# Changing a minibinder against a Methylophaga SRPBCC domain-containing protein

The starting design was a helical minibinder of 65 residues, lying across the β-strands of an SRPBCC domain-containing protein from Methylophaga.

Target sequence: MERIMAERELEELEIIRRISASPEAVYKAWTEPELMKQWLAPDPNIVIYVENDPNPGGLLHIEMKSPDGTQHFIDGKYQKLTPHSFIAKSWKYSGPVDIIQDIETLLEINFTAVDPGCTDLKLTQSRLKTKEACDAYEADWPSCLDKLQNIFLH

Starting binder: SRYESEEEFQRAIEEYKPIARRYYEETGDPEEALRRLLASGPSDPDSQQAMRRAIFAVLRELRAQ

The predicted pose of the binder on its target:
Amino acid sequence: MERIMAERELEELEIIRRISASPEAVYKAWTEPELMKQWLAPDPNIVIYVENDPNPGGLLHIEMKSPDGTQHFIDGKYQKLTPHSFIAKSWKYSGPVDIIQDIETLLEINFTAVDPGCTDLKLTQSRLKTKEACDAYEADWPSCLDKLQNIFLH
Amino acid sequence: SRYESEEEFQRAIEEYKPIARRYYEETGDPEEALRRLLASGPSDPDSQQAMRRAIFAVLRELRAQ
């Protein structure tokens, strides 16, 4: 029997970062709007608005702004949360960047304690649909994650 | 921009909130309420942003009760 067109043609990415903070603190930075505003836009963009309901079925909405005033939006819905350990949520971009426009992706974040006050964060994003979308997100996440780490270096 | 100031934008959000609350009360579903709100009003980007802000503000206020 021939297999129907396989989902493995969907692209995915994985990024691992060691963060100098406990899993609880890093998890809070992913869920508290005032912390999310500090890091969740790739340079040179900034976050200007966040609504976040970090419970199963809860919604996420992020508004970002480029230096020229152009706006970008992320909308998502939480699938699963294990406090201080795991988040799964959908992640969909809308705005002028066509290569990632309206692609409903799945974002999964694992928080693993390395020692007291140090976390390995593993970010996996799947359902990216195209290599171009995958490359675009892979290029965007590093400056976000650098800012996330900088929250904890003061 | 449809709005000439931050104050005008915030006032628009406050005006959309009762409508947003009604859609949420009718549907019991944040995503459906959002879809109905966005479909019910002006289609320009600034108005759509104000409507998004309104529904999320309503949801935040309801969670805090």

Helix 3 of the binder supplied most of the interface. Its Gln49 hydrogen-bonded to target Glu63 and Gln71, Arg52 lay against target His61, and Phe56 rested on target Glu51, Leu59 and His61. Arg53, Arg60 and Arg63 formed salt bridges with target Glu63, Glu51 and Asp53, respectively. From helix 2, Pro30 and Glu31 touched target Leu59, and Glu31 paired with target Lys77.

All structures and outcomes here were predicted computationally, and binding was never measured. Each design was made from the best one so far, called the parent.

1. With P30G and I55L, the modelled interface improved. Gly30 in helix 2 gave up most of proline's contact with target Leu59, while position 55 in helix 3 had no lasting target contact as either residue. The contacts did not explain the gain, and neither change could be credited alone. This design became the parent.

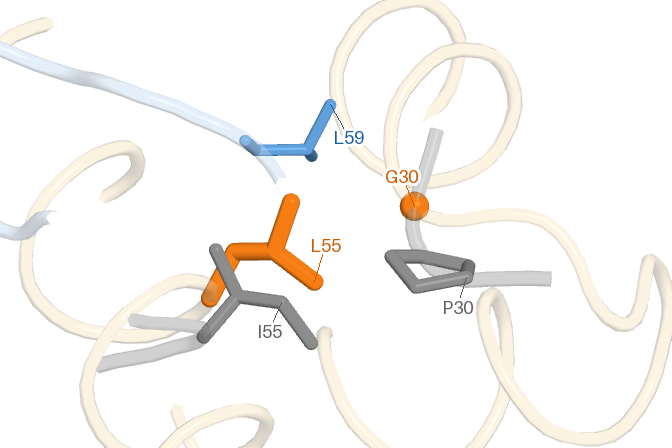
P30G and I55L with target Leu59, showing old side chains in gray, new ones in orange and target residues in blue. Throughout, dashed lines are the polar contacts of just the one model drawn; some don't hold up in repeat predictions, and the text doesn't count them.

2. R52V with R63N left the modelled interface about the same. Val52 still touched target His61 but lacked the parent arginine's packing against target Phe73 and salt bridge to Asp75. Asn63 only grazed target Asp53, where arginine had bridged both Glu51 and Asp53. These charge pairs appeared dispensable here, but the parent was retained.

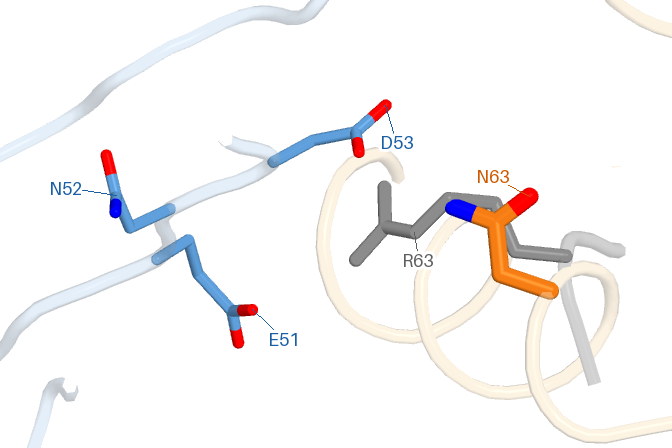
R63N with target Glu51, Asn52 and Asp53.

3. After R53G, the modelled interface deteriorated. Arg53 had lain against target Tyr49 and paired with target Glu63, whereas glycine hardly reached the surface. The binder shifted, gaining a salt bridge from its Asp29 to target Lys77 but losing the hydrogen bond from its Gln49 to target Gln71. The lost arginine contacts probably outweighed the gains.

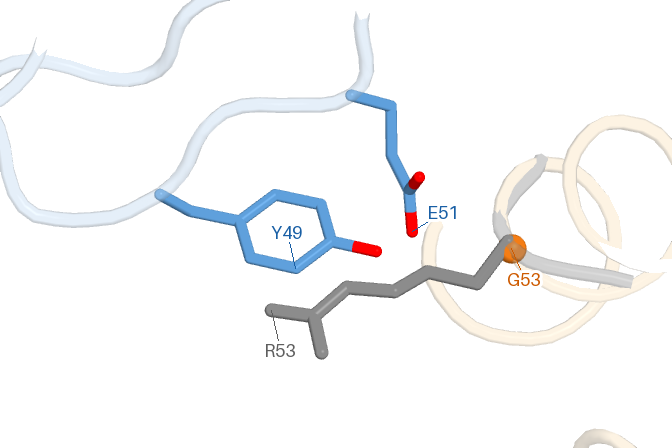
R53G with target Tyr49 and Glu51, the old binder superimposed on the new pose.

4. E31G made no appreciable difference to the modelled interface, and the parent stayed. Glycine lost the salt bridge to target Lys77 and most of the contact with target Leu59. However, the binder's nearby Asp29 took over the pairing with that lysine, which may have compensated.

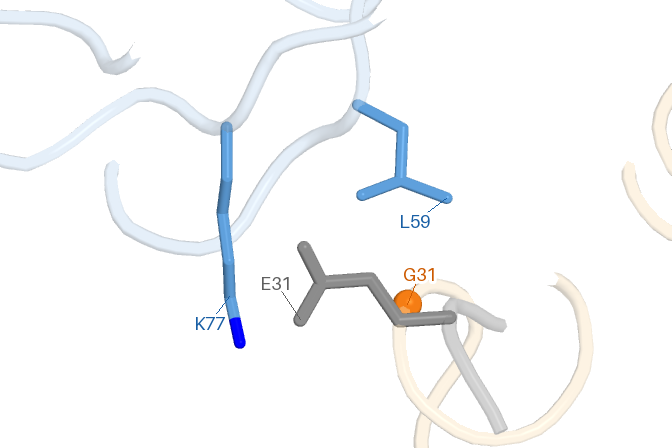
E31G with target Leu59 and Lys77.

5. With E31K, the modelled interface deteriorated sharply, and the binder could no longer be placed reliably. The change put a positive charge where glutamate had paired with target Lys77. Since glycine had been tolerated, repulsion was a likelier cause than the loss of the acid alone.

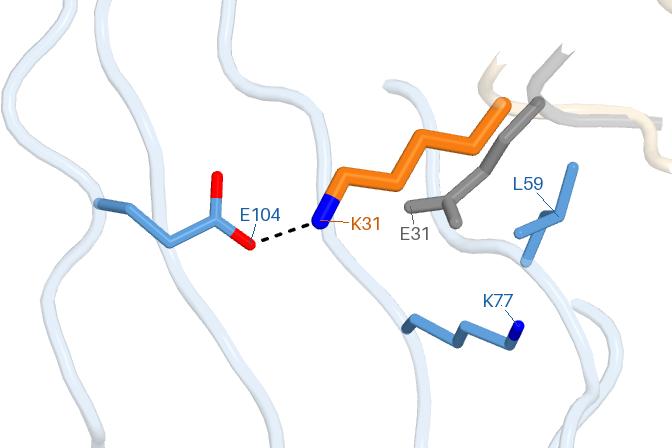
E31K with target Leu59, Lys77 and Glu104.

6. R53N caused a large deterioration of the modelled interface, leaving no dependable binding arrangement. Short, neutral asparagine presumably could replace neither the salt bridge to target Glu63 nor arginine's packing along target Tyr49. It is also a poor helix former.

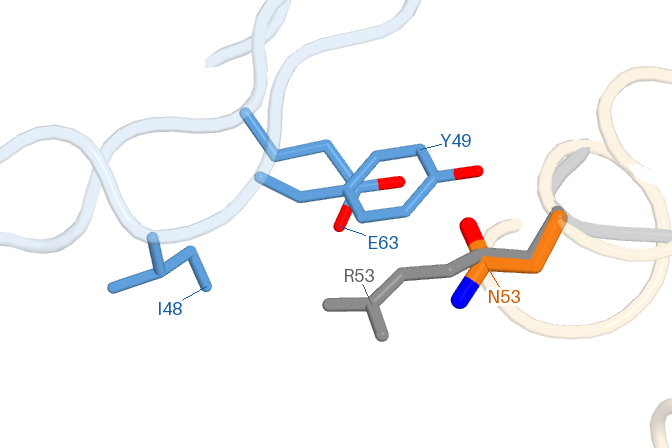
R53N with target Ile48, Tyr49 and Glu63, the variant superimposed on the parent's pose.

7. When F56L and R60E were combined, the modelled interface deteriorated greatly, and the binder's position became uncertain. Leucine removed the aromatic ring that had covered target Glu51, Leu59 and His61, while Glu60 put an acid where arginine had paired with target Glu51. Poorer packing, repulsion or both could have been responsible.

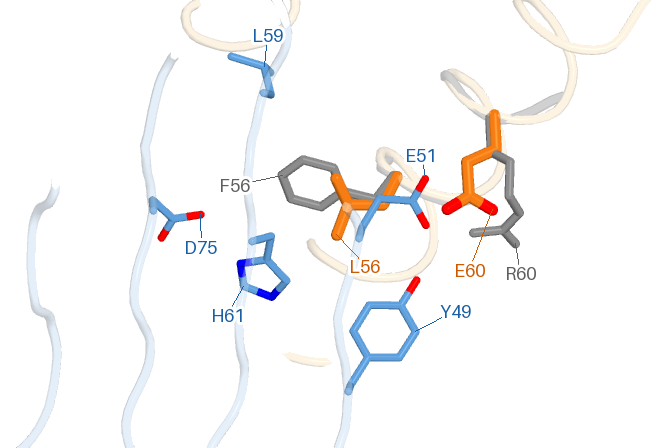
F56L and R60E with target Tyr49, Glu51, Leu59, His61 and Asp75, the variant superimposed on the parent's pose.

8. With Q49K and R53A, the modelled interface held level, so neither change was kept. Ala53 lost the salt bridge to target Glu63, but in a shifted pose Lys49, one helical turn away, paired with that acid and lay against target Tyr49. The lysine seemed to have taken over Arg53's role, suggesting that the positive charge could come from either position.

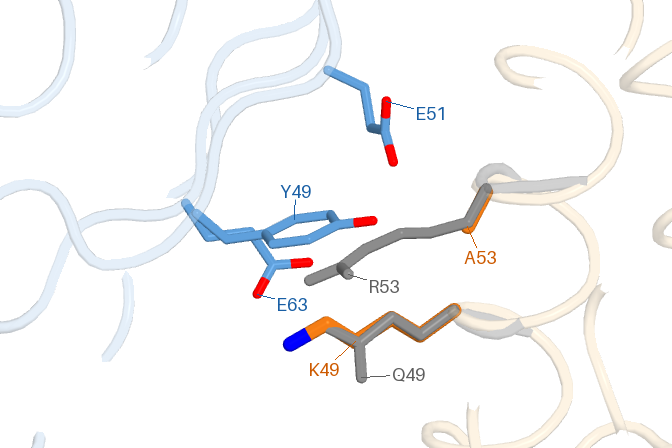
Q49K and R53A with target Tyr49, Glu51 and Glu63, the old binder superimposed on the new pose.

9. Q49N and F56Y together left the modelled interface essentially unchanged. The shorter Asn49 still touched target Phe73 but lost the hydrogen bonds to target Glu63 and Gln71. Tyr56 preserved the ring's packing and added a hydrogen bond to target Asp75. Loss and gain may have cancelled, and the parent remained.

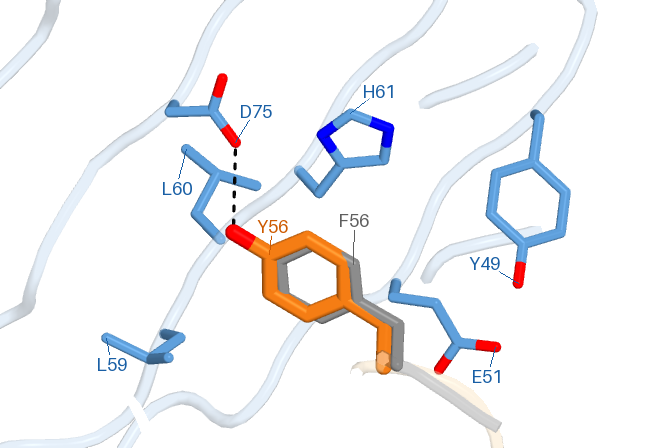
F56Y with target Tyr49, Glu51, Leu59, Leu60, His61 and Asp75.

10. R53M made the modelled interface deteriorate. Methionine kept the contact with target Tyr49 but could not form a salt bridge with target Glu63. The binder moved, and its Gln49 lost the hydrogen bond to target Gln71. A long side chain without the charge was apparently insufficient.

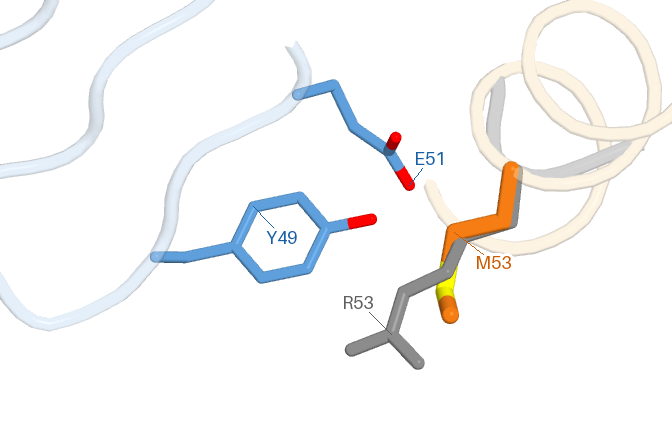
R53M with target Tyr49 and Glu51, the old binder superimposed on the new pose.

11. On combining R53A with F56A, the modelled interface deteriorated severely, and no trustworthy pose emerged. Two methyl groups replaced the arginine that paired with target Glu63 and the ring that covered target Leu59 and His61. Ala53 had been tolerated in design 8, but there Phe56 was intact and Lys49 supplied a charge, so the blame could not be apportioned.

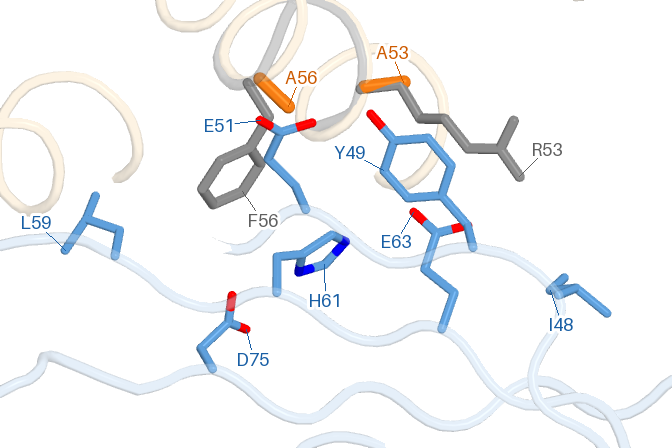
R53A and F56A with target Ile48, Tyr49, Glu51, Leu59, His61, Glu63 and Asp75, the variant superimposed on the parent's pose.

12. R53K with R63Y brought a steep deterioration of the modelled interface and left the binder's placement unresolved. Lys53 kept the positive charge, though with less reach toward target Glu63, and Tyr63 could not form salt bridges with target Glu51 and Asp53. Since neutral Asn63 had been tolerated in design 2, tyrosine's bulk or lysine's geometry seemed likelier causes than lost charge alone.

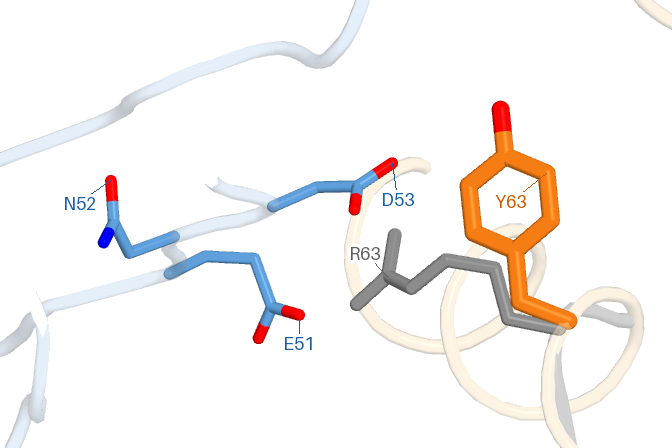
R63Y with target Glu51, Asn52 and Asp53, the variant superimposed on the parent's pose.

13. Following G30L, the modelled interface deteriorated greatly. Gly30 had only brushed target Leu59, and although leucine offered a hydrophobic partner, no reliable complex was predicted. This position in helix 2 had accommodated proline and glycine, so it may have lacked room for a larger side chain.

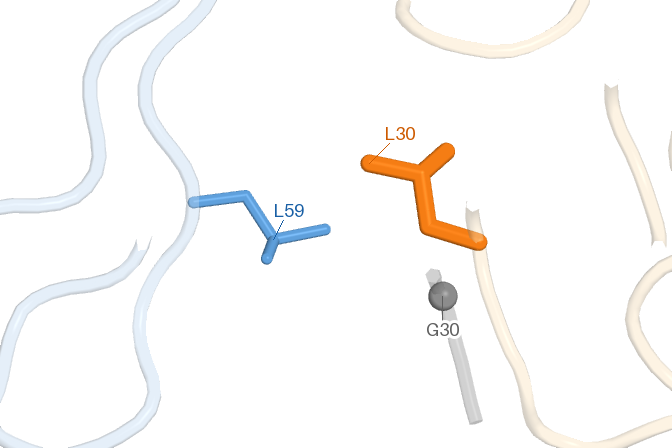
G30L with target Leu59.

14. With R53E, the modelled interface deteriorated drastically, and the binder had no well-defined place on the target. An acid now replaced the partner of target Glu63, probably turning attraction into repulsion. This agreed with the other single changes at position 53, each of which had removed the positive charge and fared worse.

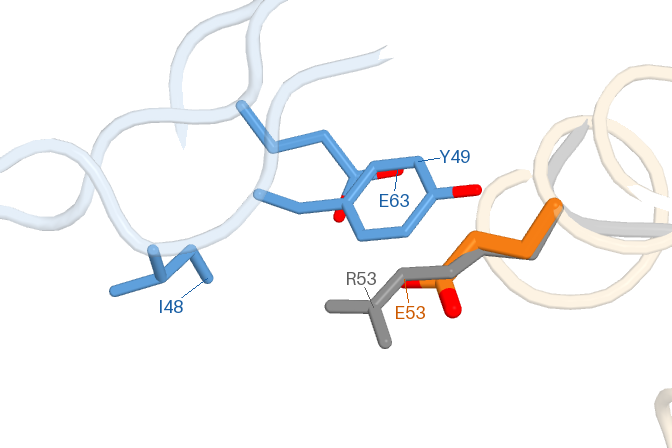
R53E with target Ile48, Tyr49 and Glu63, the variant superimposed on the parent's pose.

15. R63K improved the modelled interface greatly. Near the end of helix 3, arginine had bridged target Glu51 and Asp53, whereas lysine paired only with Asp53. New hydrogen bonds appeared elsewhere, from binder Asp46 to target Gln71 and from binder Arg60 to target Tyr49. The slimmer side chain may have let the helix settle better along its length. This design, carrying P30G, I55L and R63K, became the parent.

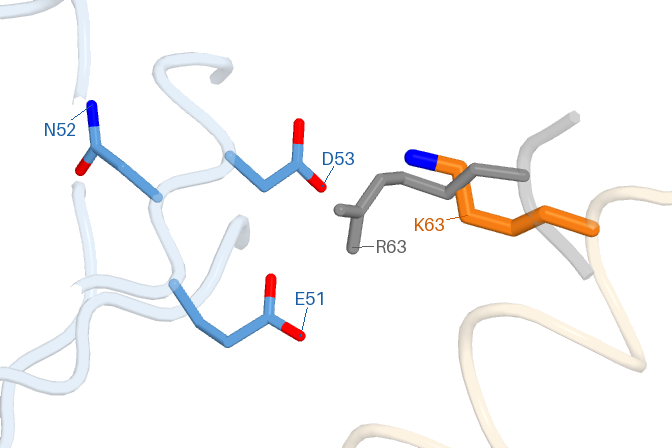
R63K with target Glu51, Asn52 and Asp53.

16. When R52K and K63H were introduced, the modelled interface deteriorated sharply. Lys52 still touched target His61 but lost the packing against target Phe73, the salt bridge to Asp75 and a hydrogen bond to Ser94. His63 scarcely reached target Asp53, and both hydrogen bonds gained in design 15 disappeared. Either change could have contributed, although the earlier parent had tolerated substitutions at the same two positions.

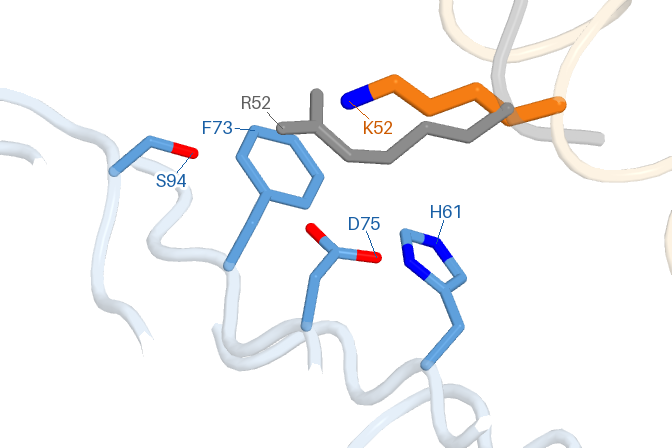
R52K with target His61, Phe73, Asp75 and Ser94.

17. E31R with D46E produced a large deterioration of the modelled interface. Arg31 gained a salt bridge to target Glu104 and a hydrogen bond to target Ser90, but it lost the charge pairing with target Lys77 and sat near the positive target Lys92. Glu46, one methylene longer than aspartate, lost the hydrogen bond to target Gln71. The result resembled that of E31K, though the two changes could not be separated.

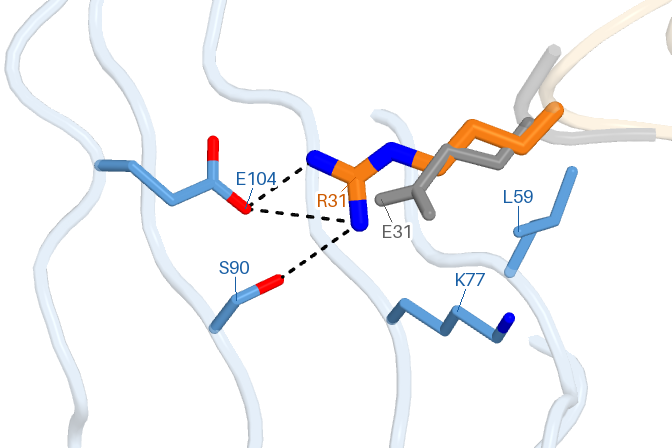
E31R with target Leu59, Lys77, Ser90 and Glu104.

18. After A20G and P45A, the modelled interface was much as before, and neither change was carried forward. Position 20 in helix 1 made no persistent target contact, and position 45 in helix 3 only skimmed target Gln71 and Phe73 as either residue. Both seemed peripheral to the interface.

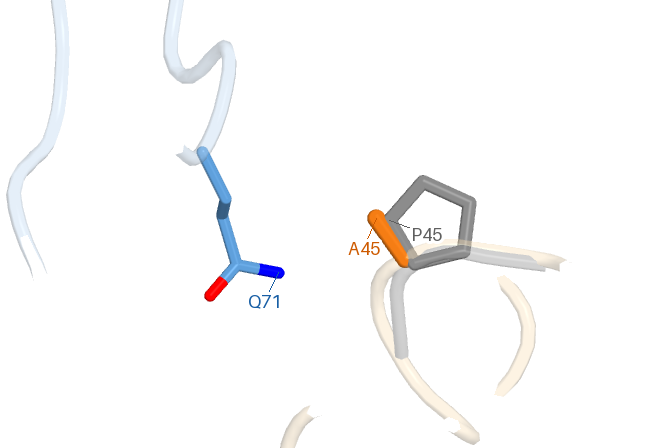
P45A with target Gln71.

19. With Y24L, the modelled interface improved, and the change was kept. Neither tyrosine nor leucine at this helix 1 position made sustained contact with the target, so the contacts offered no explanation. An indirect effect on the packing of the binder's own helices was possible.

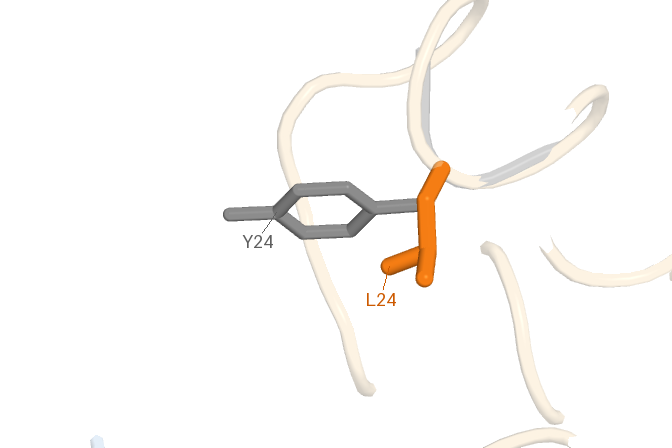
Y24L, with no target residue close enough to be drawn.

Design 19 was the best overall, combining Y24L, P30G, I55L and R63K. Its modelled interface was greatly improved over that of the starting design and was predicted with confidence.

Final binder: SRYESEEEFQRAIEEYKPIARRYLEETGDGEEALRRLLASGPSDPDSQQAMRRALFAVLRELKAQ

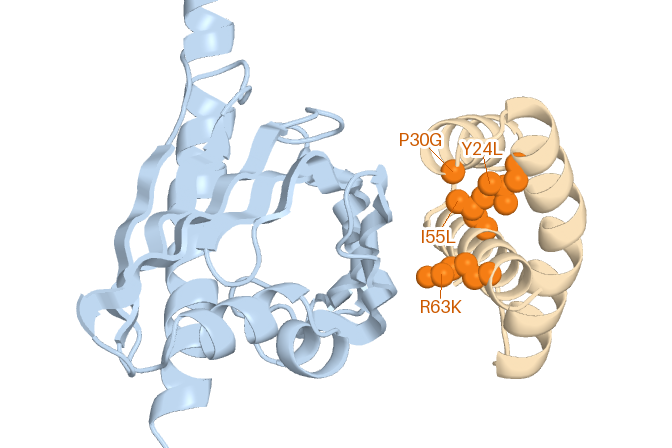
The whole final complex, with the target in pale blue, the binder in pale orange and side chains that differ from the start as orange spheres.

The predictions favored a helix that presented positive side chains to the acids on the target's strands, around a central aromatic ring. In the final binder, Arg52, Arg53 and Arg60 paired with target Asp75, Glu63 and Glu51, respectively, while Phe56 covered target Glu51, Leu59 and His61. Binder Asp46 and Gln49 hydrogen-bonded to target Gln71, and Glu31 paired with target Lys77. Among the arginines, the evidence was strongest for Arg53, whose replacement was tolerated only when Lys49 reached the same acid. Position 56 appeared to suit phenylalanine or tyrosine, although it was never changed alone.

At the edges, the predictions preferred a compact residue at binder position 30, an acid near target Lys77, and lysine at binder position 63, even though that lysine was not among the final design's persistent contacts. Away from the interface, they favored leucine at position 24. They disfavored a positive charge at 31, leucine at 30 and an uncompensated neutral or acidic residue at 53. On the weaker evidence of paired changes, they also argued against removing the ring at 56, placing an acid at 60 or introducing a ring at 63.